The binder covers a mixed surface on its target, a ketosteroid isomerase homolog from Actinomycetes: a charged helix, threonine-rich loops and a largely nonpolar patch on two strands. Nothing here is measured, as all structures and effects on binding are computed.

Target sequence: MTSADEVREAAAELVAAFGRGDLEAYFGCFAEDATFLFHTTGRLLTSTAEYRREWARWVAEDGFRVLDCATDDTAVQVLGDTAVLTHRVRTTVSTTAGTAVLHERETIVFSRDGDRWLAVHEHLSPAPNT

Starting minibinder, 77 residues: MSPEEKAALYEVALRLFREDGQARFMILLSIMRYERAKRRAAAGEPDEDDPGSLISDDEYEVFRSVVEQYEREQAAQ

Here is the predicted structure of the unmutated complex.
Amino acid sequence: MTSADEVREAAAELVAAFGRGDLEAYFGCFAEDATFLFHTTGRLLTSTAEYRREWARWVAEDGFRVLDCATDDTAVQVLGDTAVLTHRVRTTVSTTAGTAVLHERETIVFSRDGDRWLAVHEHLSPAPNT
Amino acid sequence: MSPEEKAALYEVALRLFREDGQARFMILLSIMRYERAKRRAAAGEPDEDDPGSLISDDEYEVFRSVVEQYEREQAAQ
């Protein structure tokens, strides 16, 4: 299996955990010091622990739930022990403001950690429907 | 924001609110978060873990007007 195949598989596991609401599996896909840039938070998050706290706040205050997550148009660039993955994301979310399908573009930077690839950065931005 | 900028945002946002379910959801979420933060500040209980609204005071004013206009349109059905 190529490094690119391994990175695609790591991203697929991350997406599946996210989509089914398995938060321990989802957050376990990230390095402890991963960074996150989400268009819905307005600031850079600088650890997975910080992201967990934001998620908990979204649940408690907004009624946030992920109902489904699908991706396509995946591209992977392997740069030795680092890889950049991009894909389109469609996330079905629910809050007290309603339910919607969000169409987004996502970049995930992976770093090799022994036999696995851990996500070290996630950037999520809005995208037009296609 | 200038009056011209607010008018331009209003027109785009109202069109999106009518036609795009994702945009409608995001506008409503932004309003909800803004109003919650405002209530907390007015009660003397700002939440340090919430870095504030995703939208400015001017954007909130425009988005609130969009929702009110849309509701008037729906009530007239």

The binder's second helix supplies most of the starting interface. Its Gln22 and Phe25 meet the target's strands, while its Leu29, Met32, Arg33, Arg36 and Arg40 gather around the target's acidic pair, Glu61 and Asp62. The binder loop that follows reaches target Thr40, Thr41 and Arg57. Each trial mutates the current lead, the best design so far.

## Trial 1

Would dropping Arg40Glu with Leu54Phe from the panel mean missing a better binder?

Prediction: No, drop it; binding declines. In the binder's second helix, Arg40 forms a salt bridge with target Glu61, whereas glutamate puts like charges together. In the binder's loop, Leu54 rests against target Thr40 and Thr41, but phenylalanine keeps only Thr40. Either change could account for the decline.

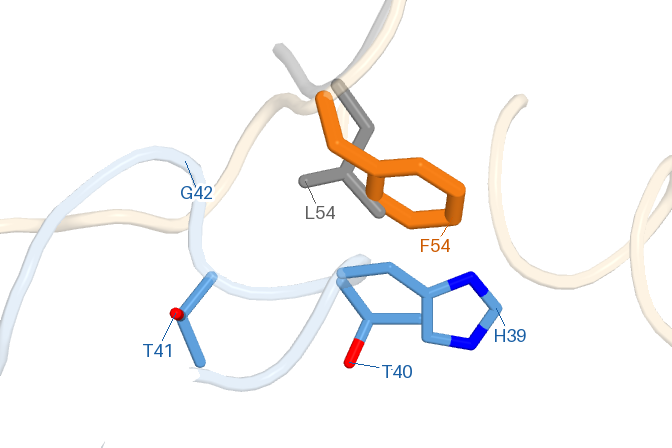
Leu54Phe near target His39, Thr40, Thr41 and Gly42, with the old side chain gray, the new one orange and target residues blue. Only one of the repeated predictions is pictured each time, with dashes for its possible hydrogen bonds; the description keeps to bonds found in a majority of the models.

## Trial 2

True or false: would the Leu16Gly variant outperform the current lead in binding the target?

Prediction: False, the two would roughly tie. Position 16, in the binder's first helix, makes no lasting target contact as leucine or glycine. The starting design stays.

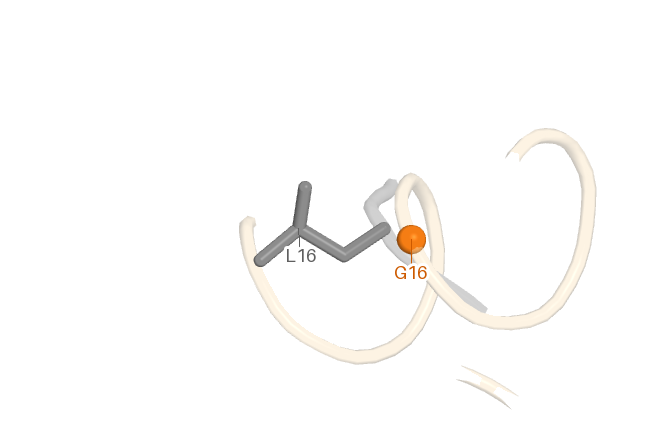
Leu16Gly, with no target residue close enough to draw.

## Trial 3

Would Arg33His with Pro51Glu be a step backward for this binder?

Prediction: Yes, binding worsens greatly. Binder Arg33 hydrogen-bonds to the backbone of target Thr40 and forms a salt bridge with Asp62, while Pro51, in the binder's loop, only grazes target Thr41 and Arg57. The variant cannot be placed reliably on the target. Histidine, shorter and mostly neutral, probably cannot make both of arginine's links, though losing proline may also matter.

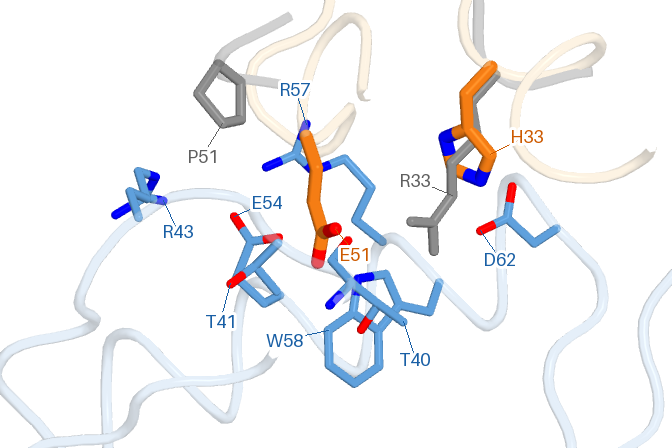
Arg33His and Pro51Glu, laid onto the earlier design's pose, near target Thr40, Thr41, Arg57 and Asp62.

## Trial 4

Does Gln22Glu with Met32Glu confer improved recognition of the target?

Prediction: Yes, recognition improves. Both sit in the binder's second helix. Glu22 keeps glutamine's packing against target Leu102 and its hydrogen bond to the His103 backbone, and adds one to that histidine's side chain. Binder position 32 leaves target Asp62 to lie against Thr96 and Ala97, hydrogen-bonding to Thr96. Carboxylates are good acceptors for such donors, but the credit cannot be divided between the mutations. Both carry forward.

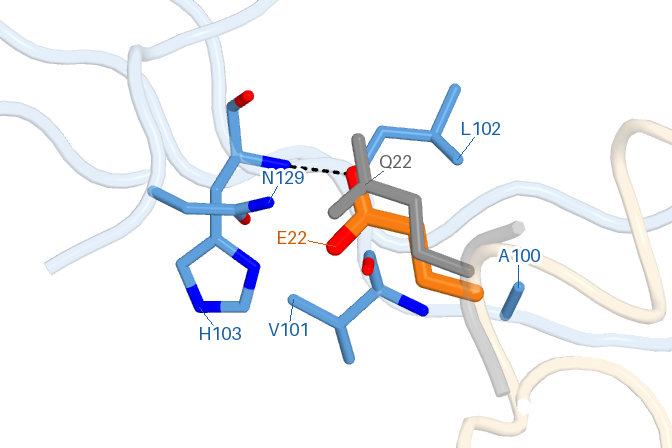
Gln22Glu beside target Ala100, Val101, Leu102 and His103.

## Trial 5

True or false: does Leu16Gly strengthen binding when made in the new lead?

Prediction: False; binding is essentially unchanged. Again, neither residue at this first-helix position engages the target steadily. The current lead keeps Leu16.

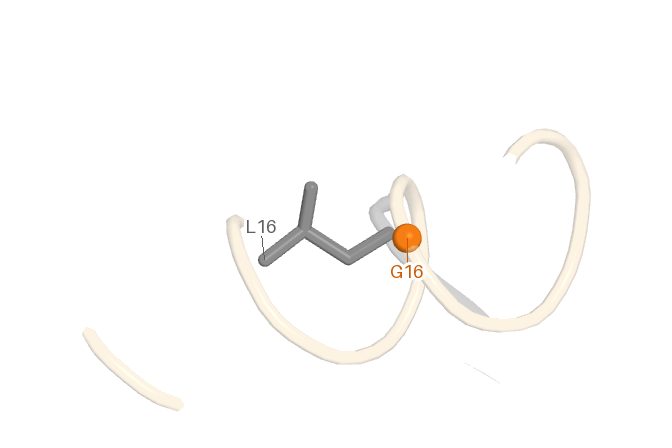
Leu16Gly, with no target residue within drawing range.

## Trial 6

If Arg33Tyr were left off the panel, would a better binder be missed?

Prediction: No, leave it off; binding declines sharply. With this mutation alone, the binder has no dependable placement. Neutral tyrosine cannot form arginine's salt bridge with target Asp62, and its rigid ring may be poorly shaped to reach the target's Thr40 backbone.

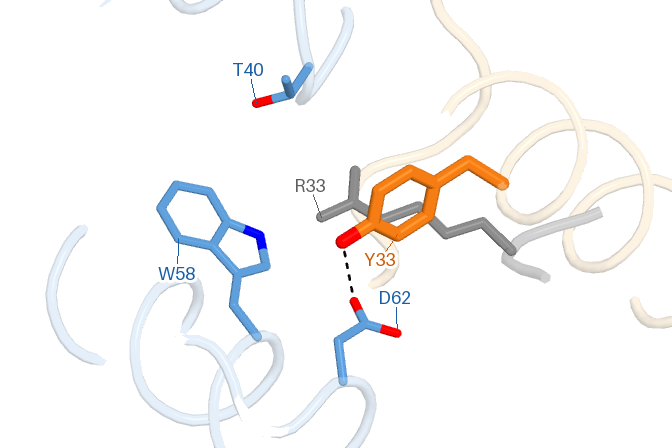
Arg33Tyr with target Thr40, Trp58 and Asp62.

## Trial 7

True or false: would a variant carrying Arg40Tyr and Pro51Leu outperform the current lead?

Prediction: False, it would fall far short. In the current lead, binder Arg40 pairs with target Glu61, despite lying near the positive Arg57, and binder Pro51 leans on target Thr41. How the variant sits is uncertain. Losing the salt bridge, loosening the loop or both could be responsible.

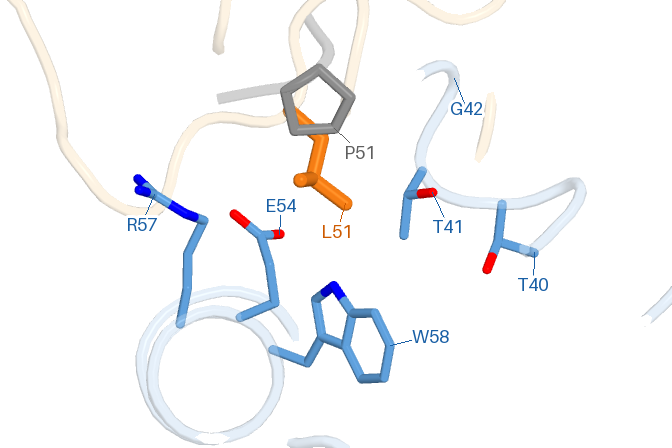
Pro51Leu, overlaid on the earlier design's pose, near target Thr40, Thr41, Gly42 and Arg57.

## Trial 8

Would Glu48Pro be a step backward for this binder?

Prediction: No, a step forward. Neither residue at this binder loop position holds a target contact. Elsewhere, binder Leu29 regains its starting contact with target Asp62, and binder Asp50 recovers its salt bridge with target Arg57 and no longer sits near the like-charged Glu61. Proline restricts the backbone, so it may help indirectly by shaping the loop. Glu48Pro joins Gln22Glu and Met32Glu in the current lead.

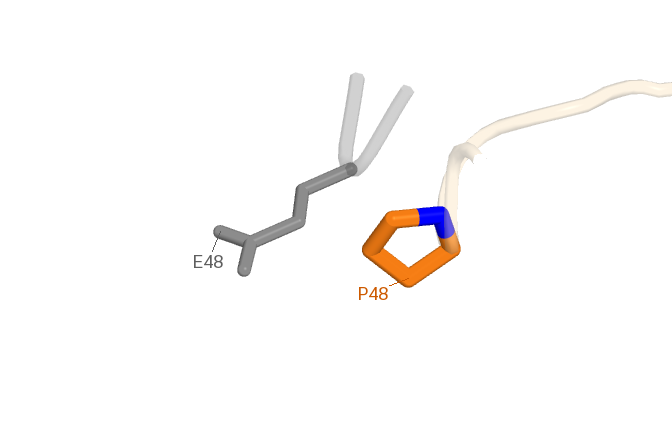
Glu48Pro, with no target residue near enough to show.

## Trial 9

Does Glu22Trp improve recognition of the target?

Prediction: No, recognition becomes much worse. Binder Glu22 nestles against target Leu102 and His103, hydrogen-bonding to the histidine's backbone and side chain. The variant finds no convincing position. Tryptophan cannot accept hydrogen bonds as glutamate does, and may be too bulky beside this strand.

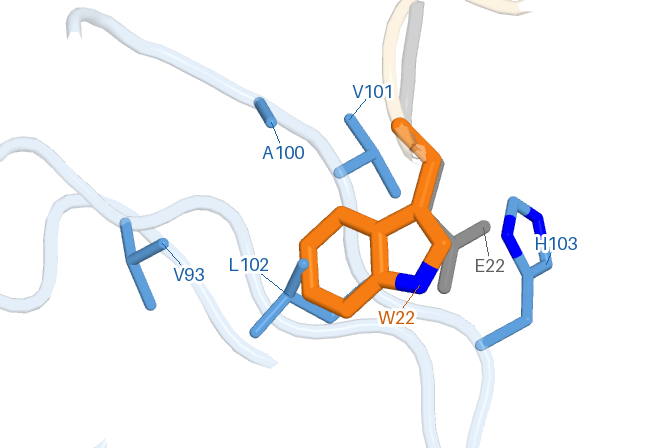
Glu22Trp, laid onto the earlier design's pose, beside target Val93, Leu102 and His103.

## Trial 10

True or false: do Arg33Glu and Arg40Tyr together strengthen binding?

Prediction: False; binding gets far weaker. The binder gives up the arginines that pair with target Asp62 and Glu61, respectively, and no reliable arrangement emerges. Binder Glu33 would plausibly be repelled by this acidic patch, although the two mutations' effects are not separated.

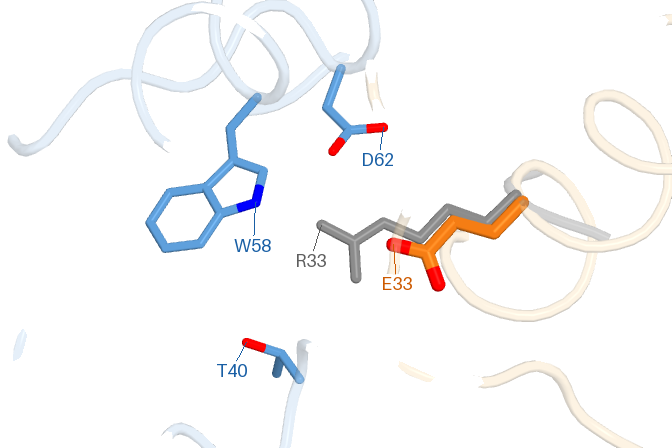
Arg33Glu, overlaid on the earlier design's pose, with target Thr40, Trp58 and Asp62.

## Trial 11

Would skipping Glu32Ser mean missing a better binder?

Prediction: No, skip it; binding falls steeply. Binder Glu32 hydrogen-bonds to target Thr96 and fits against Thr96 and Ala97, whereas serine merely brushes Thr96. Serine can hydrogen-bond too, so it probably lacks the reach, and perhaps the charge, that suits this target loop.

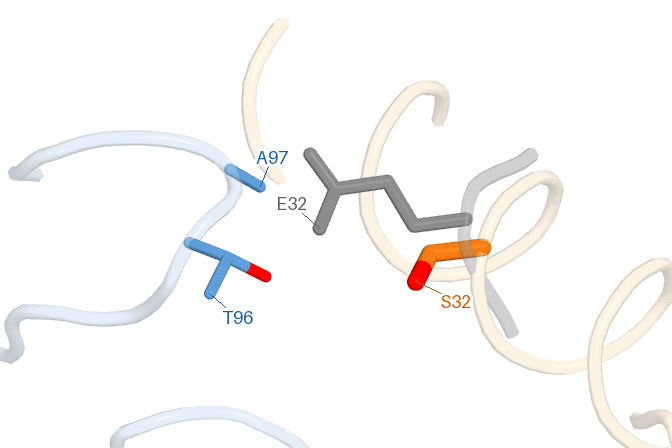
Glu32Ser next to target Thr96 and Ala97.

## Trial 12

True or false: would Phe25Leu with Glu32Asn outperform the current lead?

Prediction: False, it would underperform by a wide margin. The ring of binder Phe25 spreads across target Val93, Thr95, Ala97, Gly98, Ala100 and Leu102, but the smaller leucine retains only Ala100. Binder Asn32 scarcely reaches target Thr96 and Ala97, and the hydrogen bond is gone. Since a change at position 32 can be very costly alone, leucine's share is unknown.

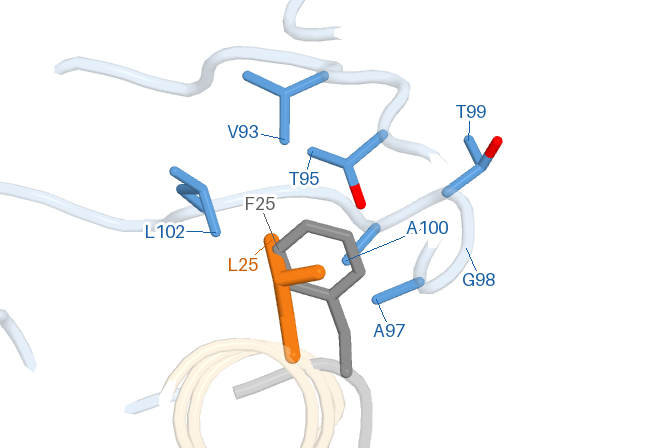
Phe25Leu against target Val93, Thr95, Ala97, Ala100 and Leu102.

## Trial 13

Would Arg36Gln with Asp50Asn set this binder back?

Prediction: Yes, binding worsens severely. Binder Gln36 keeps arginine's packing and backbone hydrogen bond with target Glu61, but trades salt bridges with Glu61 and Asp62 for a hydrogen bond to Asp62. In the binder's loop, Asn50 loses the salt bridge with target Arg57. Binder Glu32 also lets go of target Thr96 and Ala97. Charge seems to matter at one or both mutated sites.

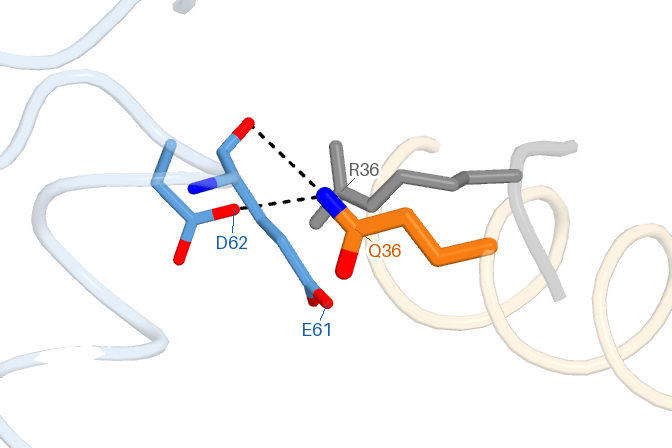
Arg36Gln facing target Glu61 and Asp62.

## Trial 14

Do Glu22Leu and Arg40Leu together confer improved recognition?

Prediction: No, recognition is far poorer. Leucine's hydrocarbon side chain can supply neither binder Glu22's hydrogen bonds to target His103 nor binder Arg40's salt bridge with target Glu61. Either loss may explain why the variant has no clear placement.

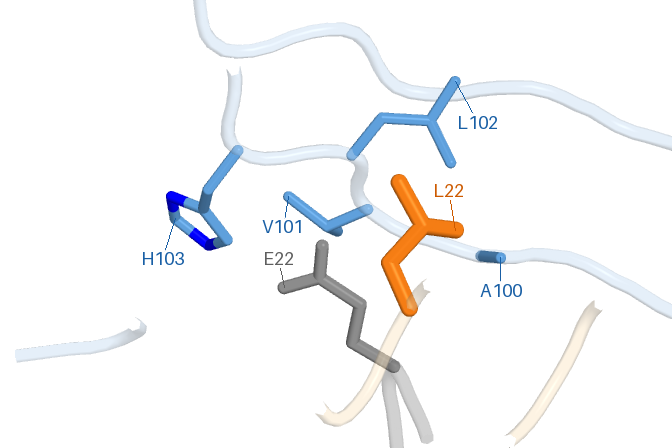
Glu22Leu near target Ala100, Val101, Leu102 and His103.

## Trial 15

True or false: does Asp47Leu strengthen binding to the target?

Prediction: False; binding gets weaker. Asp47, in the binder's loop, forms a salt bridge with target Arg57, while leucine finds no steady partner. Binder Arg33 also loses its hydrogen bond to target Thr40. New contacts, from binder Leu29 to target Ala97 and from binder Asp50 to target Thr41 and Gly42, apparently fail to compensate.

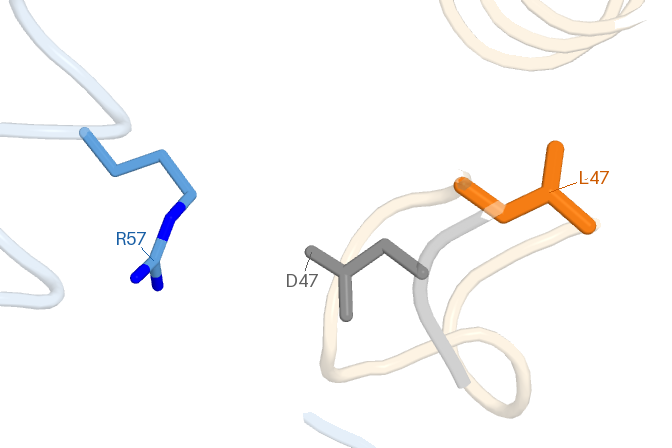
Asp47Leu with target Arg57.

## Trial 16

Would dropping Glu22Asp with Leu29Asn mean overlooking a better binder?

Prediction: No, drop it; binding declines greatly. The variant's position on the target is unresolved. Aspartate keeps binder Glu22's charge but may be too short to hold target His103. Asparagine may disturb the packing of binder position 29 against target Asp62, and both new residues are less suited to a helix.

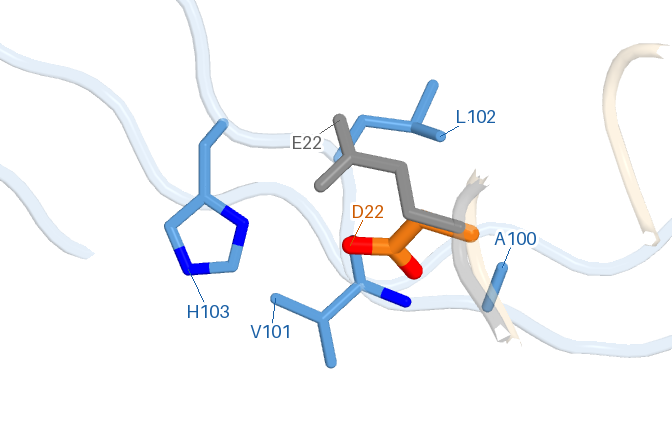
Glu22Asp, laid onto the earlier design's pose, beside target Ala100, Val101, Leu102 and His103.

## Which design comes out ahead?

The best design carries Gln22Glu, Met32Glu and Glu48Pro. It is predicted to bind far better than the start, with a confidently modelled interface.

Final sequence: MSPEEKAALYEVALRLFREDGEARFMILLSIERYERAKRRAAAGEPDPDDPGSLISDDEYEVFRSVVEQYEREQAAQ

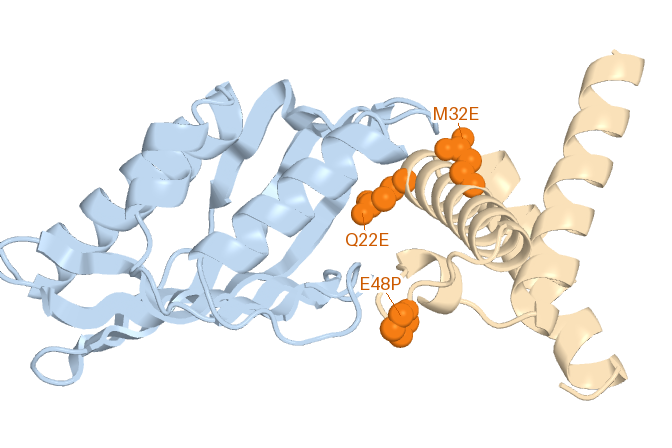
The whole final complex, with the target pale blue, the binder pale orange and side chains that differ from the start as orange spheres.

## What does this target want from a binder?

At the target's strands and their connecting loop, the predictions favor long hydrogen-bond acceptors flanking a broad aromatic ring: binder Glu22 for target His103, binder Glu32 for target Thr96, and binder Phe25 on the nonpolar patch.

At the target's helix, they favor complementary charge. Binder Arg33, Arg36 and Arg40 meet target Glu61 and Asp62, while binder Asp47 and Asp50 meet target Arg57. Nearby, binder Asp49 pairs with target Arg43, and the binder's Leu29 and Leu54 add packing. Proline is favored at binder position 48, perhaps for loop shape.

The predictions argue against a bulky ring at binder position 22, a short side chain at 32, and removing the charge at 33 or 47. Keeping binder Phe25, Leu29, Arg36, Arg40, Asp50, Pro51 and Leu54 also looks prudent, though that advice rests only on paired mutations.